The target was a DUF433 domain-containing protein from Bacteroidota.

Target sequence: MNQFTAITVHPEIQDGAPVFSGTRIRIETFCDFLRIGVSVNEFLREFPSITRDQALEVYDLVKRKYTPDQMAELAGGPGSNLQAGEGRMFAAA

Starting nanobody, numbered sequentially along the chain: EVQLVESGGGVVQPGGSLRLSCAASGSTSSIRSMYWYRQAAGIERELIATIFKSGRTKYVDSVKGRFTISRDNSENTMYLQMNSLRAEDTGLYYCAARTLEGGIDSMYWGQGTLVTVSS

Computed backbone of the complex, before any changes:
């Protein structure tokens, strides 16, 4: 079972920045919307290719203060595992 | 593909006003929503205003009531009217657009326009 299904890191997609799987929407963009007070439901209306399960998986990581880079490491690029909990305040894109 | 060009930045005194423009070109019919971000020196880029395809808007608390995002449907141009400017509003302002083109959600960015609020 994949460790995370909602996040994809691929060098040809957004210069390797973490995105929602099946999209080219950066995880940082979701984080930015959360900071401005956009709810998960509002976000899903604006980004219909992202499923609720994907958004909630990432939202849980945001609540635990994972940065997008840490989330990318959790998604594990091929064959990698991460240490969770190097909690930093994540940066705006 | 979409290209975005910001304009309207400059130097203004506290309490003053500026109007930023963001002109979109290219596959503009695919634009679903547009955004303003700002970046102050030494700080991460911050989403400050968004206008969705529906016309609904959202603002960060620090600009609410002072800034207004709007869109000219006929010109593919988005605006940010900035009133009651403060020193902390100084920064590089970027526009961004989200598109749906061929089933692919994408974000495009402008190069930024500088706003300096100083006495």
């Amino acid at each position: 079972m994949n460790q995370f299904t909602a996040i994809t890191v691929h060098p040809e997609i957004q210069d390797g920045a973490p995105v929602f799987s099946g999209t080219r929407i950066r995880i940082e963009t979701f984080c930015d919307f959360l900071r401005i007070g956009v709810s998960v439901n509002e976000f899903l209306r604006e980004f219909p290719s992202i499923t609720r399960d994907q958004a909630l998986e990432v939202y849980d990581l945001v609540k635990r203060k994972y940065t997008p880079d840490q989330m990318a490491e959790l998604a594990g690029g091929p064959g990698s595992n991460l240490q969770a909990g190097e909690g930093r305040m994540f940066a705006a894109a | 593909e979409v290209q975005l060009v910001e304009s309207g930045g400059g130097v203004v005194q506290p309490g003053g006003s500026l109007r930023l423009s963001c002109a979109a070109s290219g596959s503009t019919s695919s634009i679903r929503s547009m955004y303003w971000y700002r970046q102050a020196a030494g700080i991460e880029r911050e989403l400050i205003a968004t206008i969705f395809k529906s016309g609904r808007t959202k603002y960060v608390d620090s600009v609410k009531g002072r800034f207004t995002i709007s869109r000219d449907n006929s010109e593919n141009t988005m605006y940010l009217q900035m009133n009651s400017l403060r020193a902390e509003d100084t920064g590089l302002y970027y526009c961004a657009a989200r598109t749906l083109e061929g089933g692919i959600d994408s974000m495009y960015w402008g190069q930024g326009t500088l706003v300096t609020v100083s006495s």

All structures and binding outcomes described here were predicted by computation, and none was measured in an experiment.

## Candidate 1: position 105

The starting nanobody, the initial reference, was changed from D to N at position 105 in CDR3. D105 lay against target I25 and hydrogen-bonded to target S49. Predicted binding was about the same. The nanobody shifted on the target, and N105 kept the I25 contact without the hydrogen bond, suggesting that this bond contributed little in the starting design.

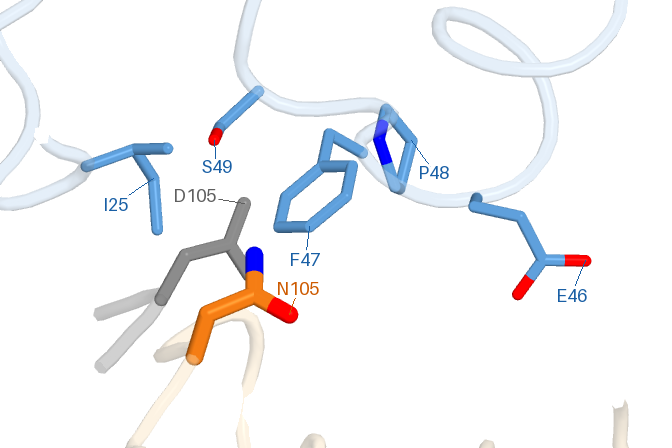
D to N at position 105, with the old side chain in gray, the new one in orange and target residues, including I25 and S49, in blue. Only one of the repeated predictions is pictured each time, with dashes for its possible hydrogen bonds; the discussion ignores those that don't recur across predictions.

## Candidate 2: positions 33 and 59

This candidate combined S to T at position 33 in CDR1 with Y to R at position 59 in CDR2. The old residues only grazed target E46 and I36, respectively. The modelled interaction was essentially unchanged. T33 brushed target F33 and R59 brushed I36, contacts probably too slight to matter.

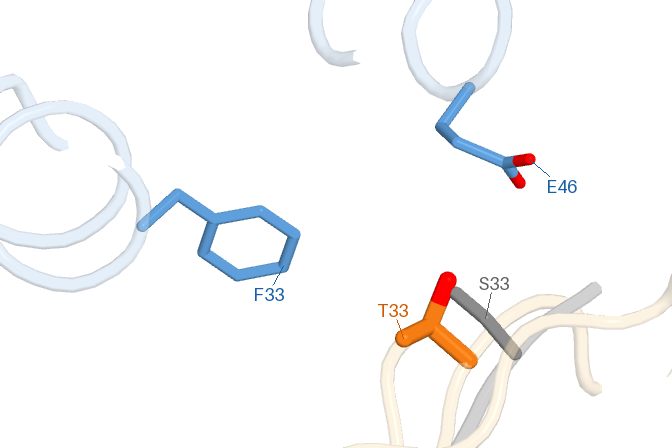
S to T at position 33, with target F33 and E46.

## Candidate 3: position 107

The change was M to E at position 107, a CDR3 residue with no lasting target contact. Predicted affinity was far higher, and the candidate became the reference.

E107 formed a salt bridge with target R26, hydrogen-bonded to the R26 backbone and to T29, and rested against I25 and T29. Its own backbone bonded to target Q14. Elsewhere, binder T50 met target F33 and binder L100 met target P48, although binder R45 came near the like-charged target R26. A carboxylate can pair with arginine and accept several hydrogen bonds, so it probably anchored the loop where methionine could not.

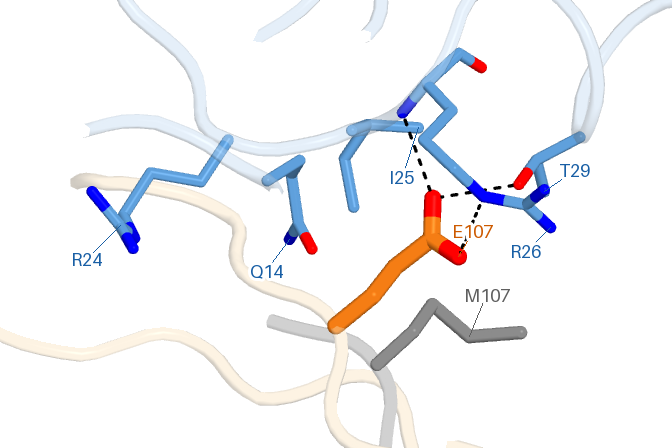
M to E at position 107, with target Q14, I25, R26 and T29.

## Candidate 4: positions 50 and 105

T to W at position 50 in CDR2 accompanied D to S at position 105. T50 touched target F33, while D105 now contacted target I25, F47 and S49 and hydrogen-bonded to S49 and the R24 backbone. The modelled interface deteriorated sharply.

W50 reached target F33 and F47, but binder F52 lost F33. S105 gave up F47 and the bond to the S49 backbone. Crowding by tryptophan, the shorter reach of serine, or both may have been responsible.

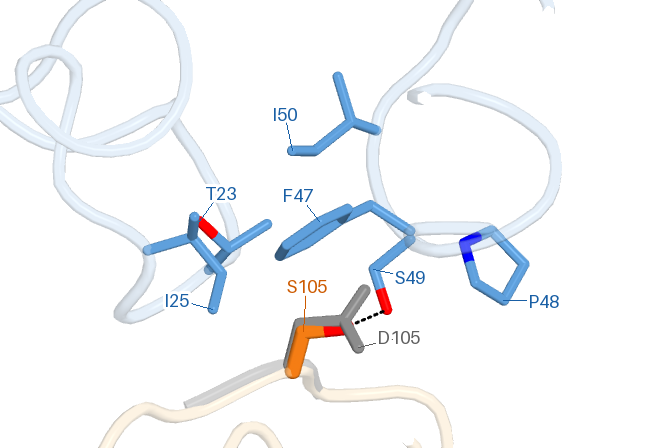
D to S at position 105, with target I25, F47 and S49.

## Candidate 5: positions 105 and 107

The changes were D to W at position 105 and E to Y at position 107. D105 bonded to target R24 and S49, and E107 to target Q14, R26 and T29. Predicted binding was far weaker. The nanobody could not be placed reliably, leaving no contacts to interpret. Two bulky rings plausibly could not replace the polar interactions of the two acids.

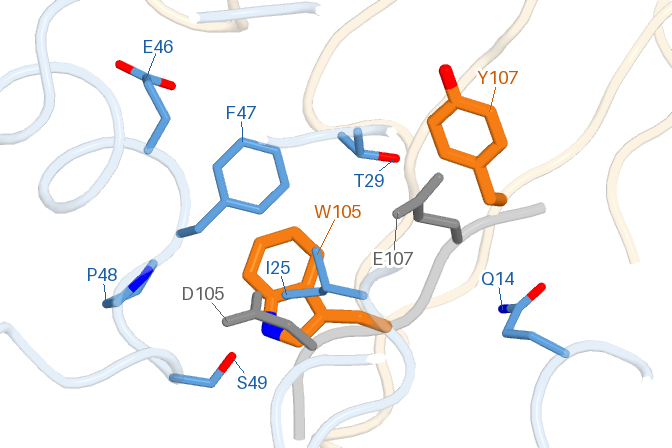
D to W at position 105 and E to Y at position 107, with target Q14, I25, T29 and S49.

## Candidate 6: positions 98, 101 and 106

CDR3 received R to F at position 98, E to R at position 101 and S to D at position 106. R98 touched target I25 and F47 and bonded to the E46 backbone, E101 had no regular partner, and S106 lay against target R24. The modelled interaction got stronger, and all three changes passed into the reference.

D106 added a salt bridge to target R24 and a hydrogen bond to Q14. F98 contacted target I25, F47 and P48, while R101 remained free. Binder R32 gained target P48 and the target R45 backbone, and D105 rearranged its contacts. The new charge pair was a plausible contributor, but its effect was not isolated.

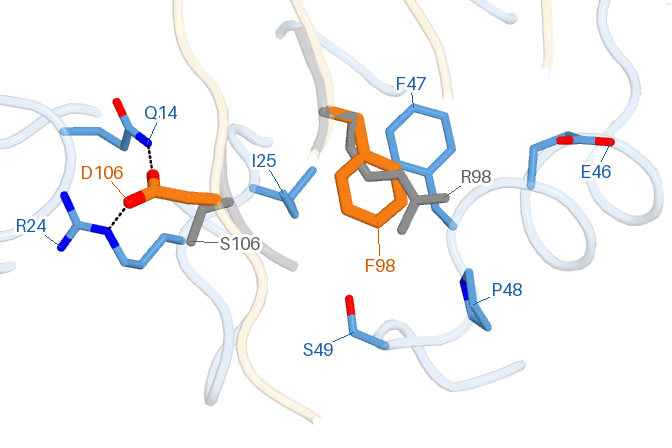
R to F at position 98 and S to D at position 106, with target Q14, R24, I25 and F47.

## Candidate 7: positions 58 and 106

K to L at position 58 in CDR2 was paired with D to E at position 106. K58 touched target V38, bonded to the G37 backbone and formed a salt bridge with E42. D106 engaged target Q14 and R24. Predicted affinity was lower.

L58 lay against target I36, G37 and V38 without polar bonds. E106 kept the R24 salt bridge but lost Q14. Either loss of polar contacts could have explained the decline.

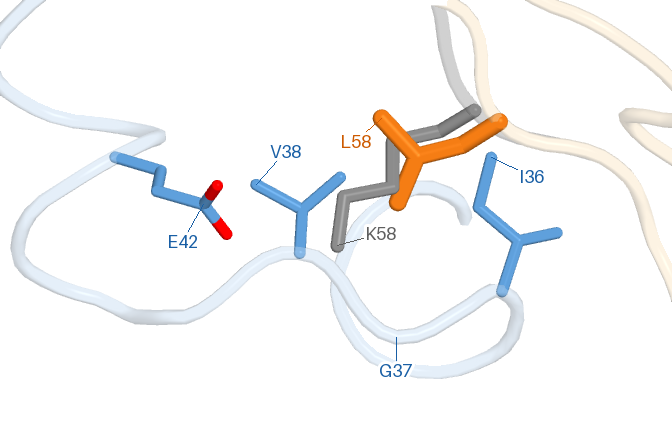
K to L at position 58, with target I36, G37, V38 and E42.

## Candidate 8: positions 56 and 105

This candidate carried R to S at position 56 in CDR2 and D to W at position 105. R56 formed a salt bridge with target E42, and D105 contacted target T23, R24, I25 and S49. The modelled interaction got weaker.

S56 had no stable contact. W105 touched target I25, F47 and P48 and still bonded to S49, but no longer to the R24 backbone. Binder R32 and T50 also lost contacts, so the large ring may have disturbed the wider fit.

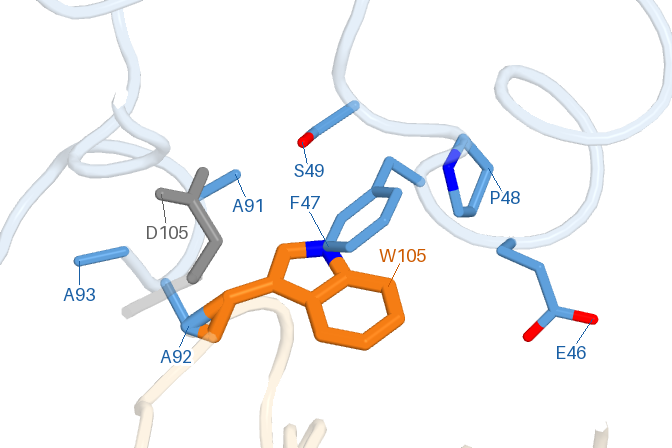
D to W at position 105, with target F47, P48 and S49.

## Candidate 9: positions 52, 100 and 106

The changes were F to Y at position 52 in CDR2, L to Q at position 100 and D to V at position 106. F52 nestled among target F33, V38, E42 and E46, L100 touched target P48, and D106 held target Q14 and R24. Much weaker predicted binding resulted.

Q100 retained P48, but Y52 kept only E46 and V106 disengaged. Losing hydrophobic packing and a charge pair together was the likely cause.

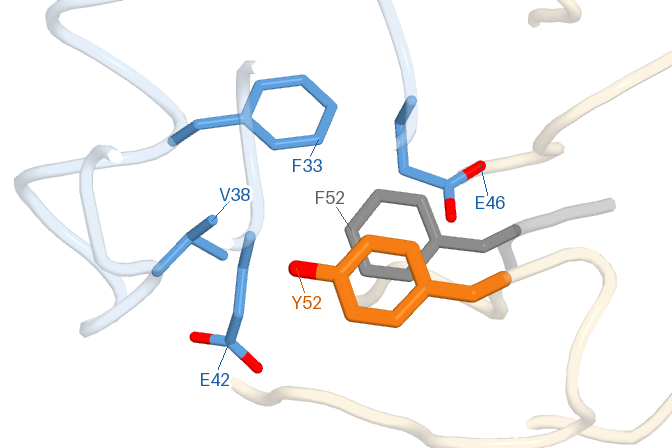
F to Y at position 52, with target F33, V38, E42 and E46.

## Candidate 10: positions 52, 98 and 105

F to L at position 52 came with F to A at position 98 and D to N at position 105. On the target, F52 touched F33, V38, E42 and E46, F98 touched I25, F47 and P48, and D105 bonded to R24 and S49. Predicted affinity hardly moved.

L52 kept only E46 and A98 only F47, whereas N105 gained F47 and further hydrogen bonds to S49. Binder Y37, T50 and K58 also gained contacts, which may have offset the lost packing.

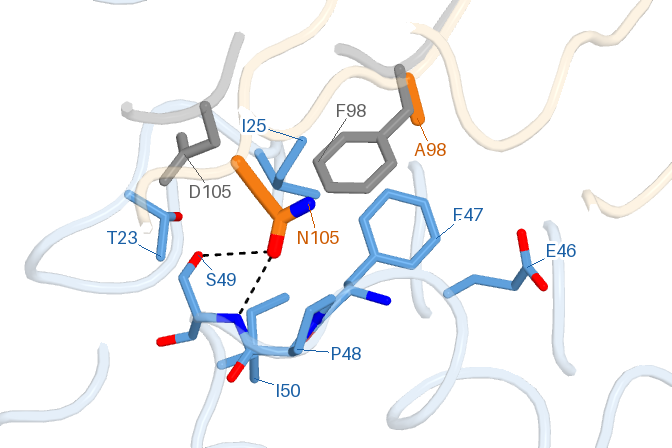
D to N at position 105 and F to A at position 98, with target I25, F47, P48 and S49.

## Candidate 11: position 33

S to V at position 33 replaced a serine that skimmed target E46. The modelled interface neither improved nor deteriorated. V33 settled against target F33 and F47, but these added hydrophobic contacts brought no evident benefit.

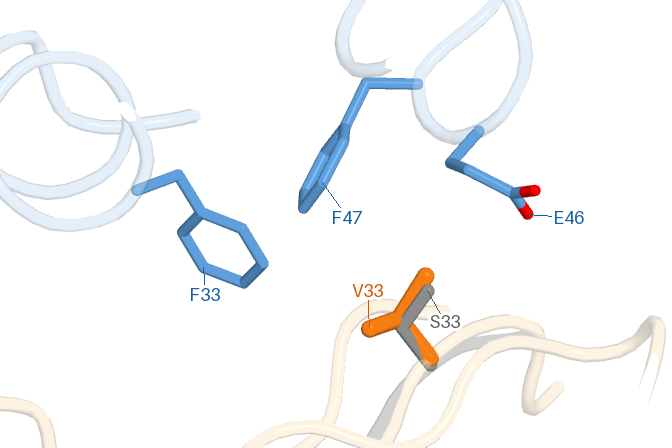
S to V at position 33, with target F33, E46 and F47.

## Candidate 12: positions 54, 98 and 105

This candidate combined S to R at position 54 in CDR2, F to N at position 98 and D to R at position 105. S54 grazed target E46, F98 lay on target I25, F47 and P48, and D105 bonded to target R24 and S49. Predicted affinity was far lower.

R54 found no partner, and N98 touched F47 and bonded to the E46 backbone. R105 made broad contact but no hydrogen bond to S49, while binder L100, D106 and E107 each lost an interaction. A long, positive side chain at position 105 may have unsettled CDR3.

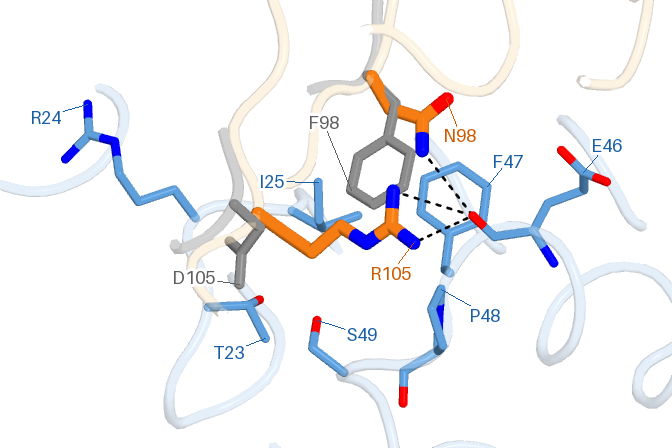
D to R at position 105 and F to N at position 98, with target R24, E46, F47 and S49.

## Candidate 13: positions 52 and 53

CDR2 received F to V at position 52 and K to L at position 53. F52 contacted target F33, V38, E42 and E46, while K53 scarcely reached E46. The modelled interface deteriorated. V52 retained only E46, L53 made no lasting contact, and CDR3 lost some packing. Valine was perhaps too small to replace the ring without compensating gains elsewhere.

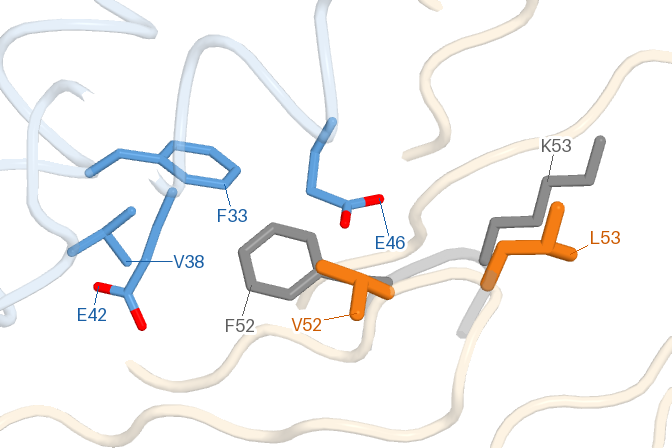
F to V at position 52 and K to L at position 53, with target F33, V38, E42 and E46.

## Candidate 14: position 98

The change was F to H at position 98, where the ring touched target I25, F47 and P48. Predicted binding stayed level. H98 kept only F47, while binder D105 regained F47 and bonds from its own backbone to target R24 and S49. Broad hydrophobic contact at position 98 appeared dispensable, perhaps because D105 adjusted.

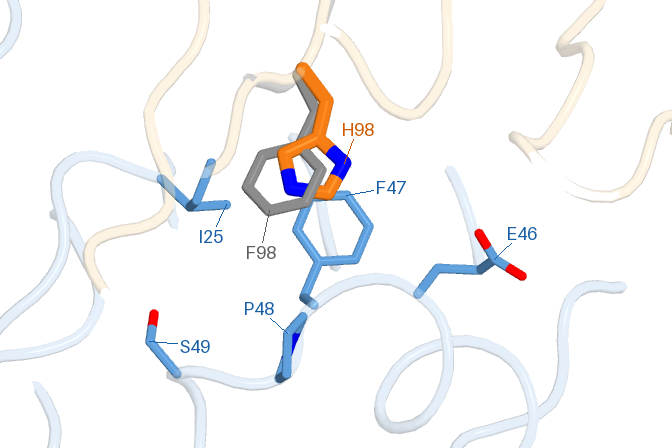
F to H at position 98, with target I25, F47 and P48.

## Candidate 15: position 105

D to N at position 105 was made alone in the current reference, where D105 touched target T23, I25 and S49 and bonded to R24 and S49. The modelled interaction got weaker.

N105 bonded to S49 but not R24, and binder R32, T50 and K58 lost contacts, including the K58 salt bridge to target E42. Since candidates 1 and 10 had tolerated the same change, the value of the carboxylate seemed to depend on its surroundings.

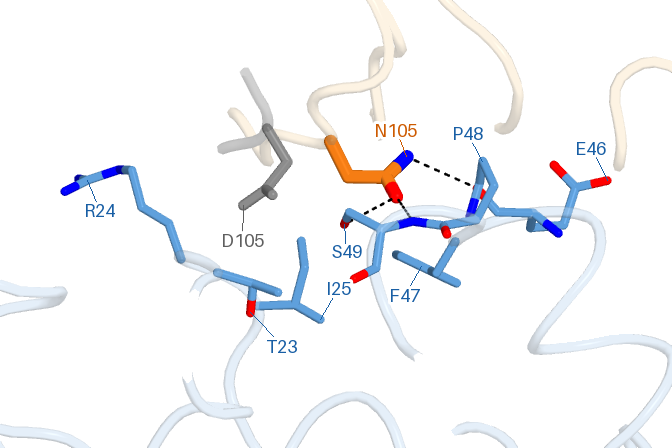
D to N at position 105, with target T23, R24, I25 and S49.

## Candidate 16: positions 33, 53 and 56

The changes were S to N at position 33, K to T at position 53 and R to K at position 56. S33 and K53 lightly touched target E46, and R56 paired with target E42. No appreciable difference in predicted affinity followed.

N33 and T53 both hydrogen-bonded to E46, and K56 preserved the salt bridge. Binder F52 lost target F33, which may have cancelled any gain.

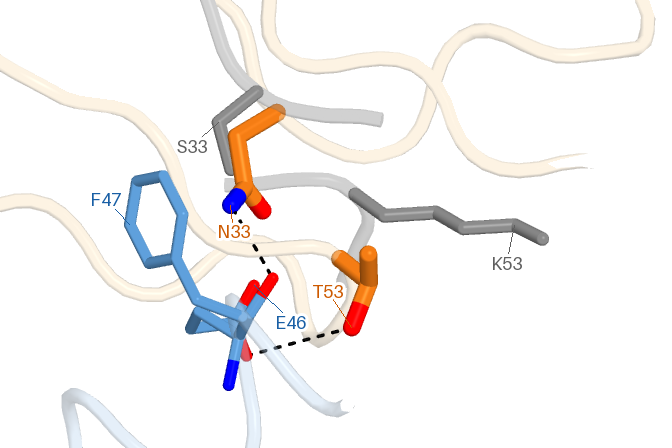
S to N at position 33 and K to T at position 53, with target E46 and F47.

## Candidate 17: positions 54 and 59

S to D at position 54 accompanied Y to H at position 59. The old residues made only glancing contact with target E46 and I36, respectively. The modelled interaction held steady. D54 had no consistent partner and H59 still grazed I36, suggesting that both positions were peripheral.

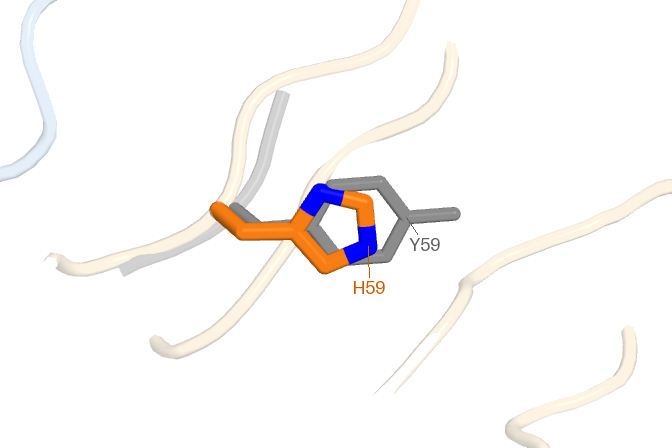
Y to H at position 59, with no target residue near enough to be drawn.

## Candidate 18: positions 56 and 98

R to P at position 56 was combined with F to N at position 98. R56 paired with target E42, and F98 rested on target I25, F47 and P48. The modelled interface improved, making this candidate the reference.

P56 made no lasting contact, while N98 kept F47 and bonded to the target E46 backbone. Binder S33 gained a hydrogen bond to E46, K58 reached target I36, and D105 paired backbone to backbone with target R24. Proline may have stiffened CDR2, or asparagine may have allowed a better polar fit, but the two effects could not be separated.

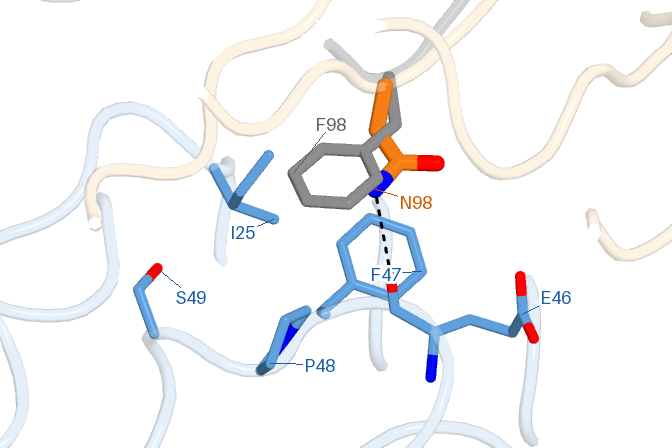
F to N at position 98, with target I25, E46, F47 and P48.

## Candidate 19: positions 50, 105 and 106

This candidate carried T to F at position 50, D to M at position 105 and D to L at position 106. T50 touched target F33, D105 bonded to target R24 and S49, and D106 engaged target Q14 and R24. Predicted binding was much weaker.

F50 still touched F33, and M105 and L106 remained against the target, but the hydrogen bonds and salt bridge of the aspartates vanished. Nonpolar contact probably could not replace them, and bulk at position 50 may have added to the cost.

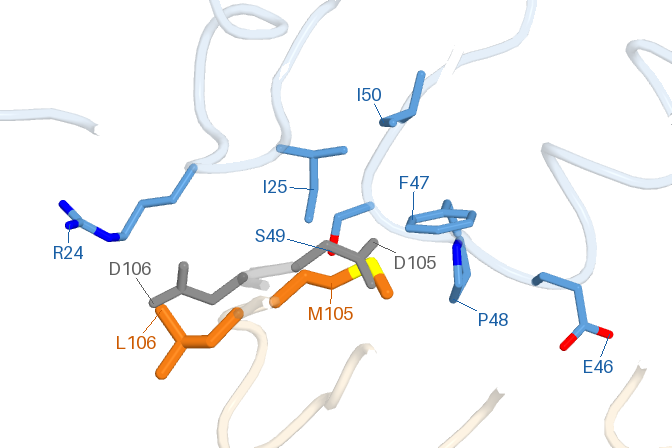
D to M at position 105 and D to L at position 106, with target R24, I25, F47 and S49.

## What the predictions favored

Candidate 18 was the best design, with far higher predicted affinity than the start. It differed from the start by P56, N98, R101, D106 and E107.

Final sequence: EVQLVESGGGVVQPGGSLRLSCAASGSTSSIRSMYWYRQAAGIERELIATIFKSGPTKYVDSVKGRFTISRDNSENTMYLQMNSLRAEDTGLYYCAANTLRGGIDDEYWGQGTLVTVSS

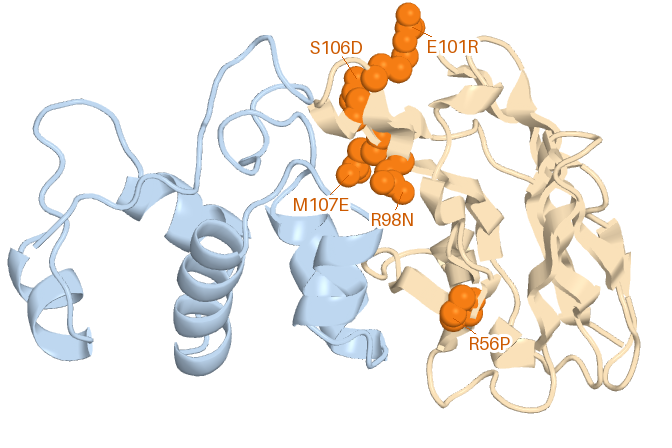
The final complex, with the target in pale blue, the binder in pale orange and side chains that differ from the start as orange spheres.

Above all, the predictions favored an acidic stretch in CDR3. Glutamate at position 107, facing target R26 and T29, gave the only large gain traceable to a single change. Aspartate at position 106 complemented target R24 and Q14, and aspartate at position 105 linked the target R24 backbone to S49.

Beside this polar region, binder Y35, L47, T50, F52 and V60 covered the hydrophobic surface formed by target F33, I36 and V38. The results supported keeping a small residue at position 50, phenylalanine at 52 and lysine at 58, although none was varied alone. Position 98 accepted varied side chains that all touched target F47. The salt bridge from position 56 was dispensable, and changes at 33, 54 and 59 offered no gain.

The predictions argued against large aromatics at position 50 and, most consistently, against replacing the acids at positions 105 to 107 with hydrophobic, aromatic or positively charged residues.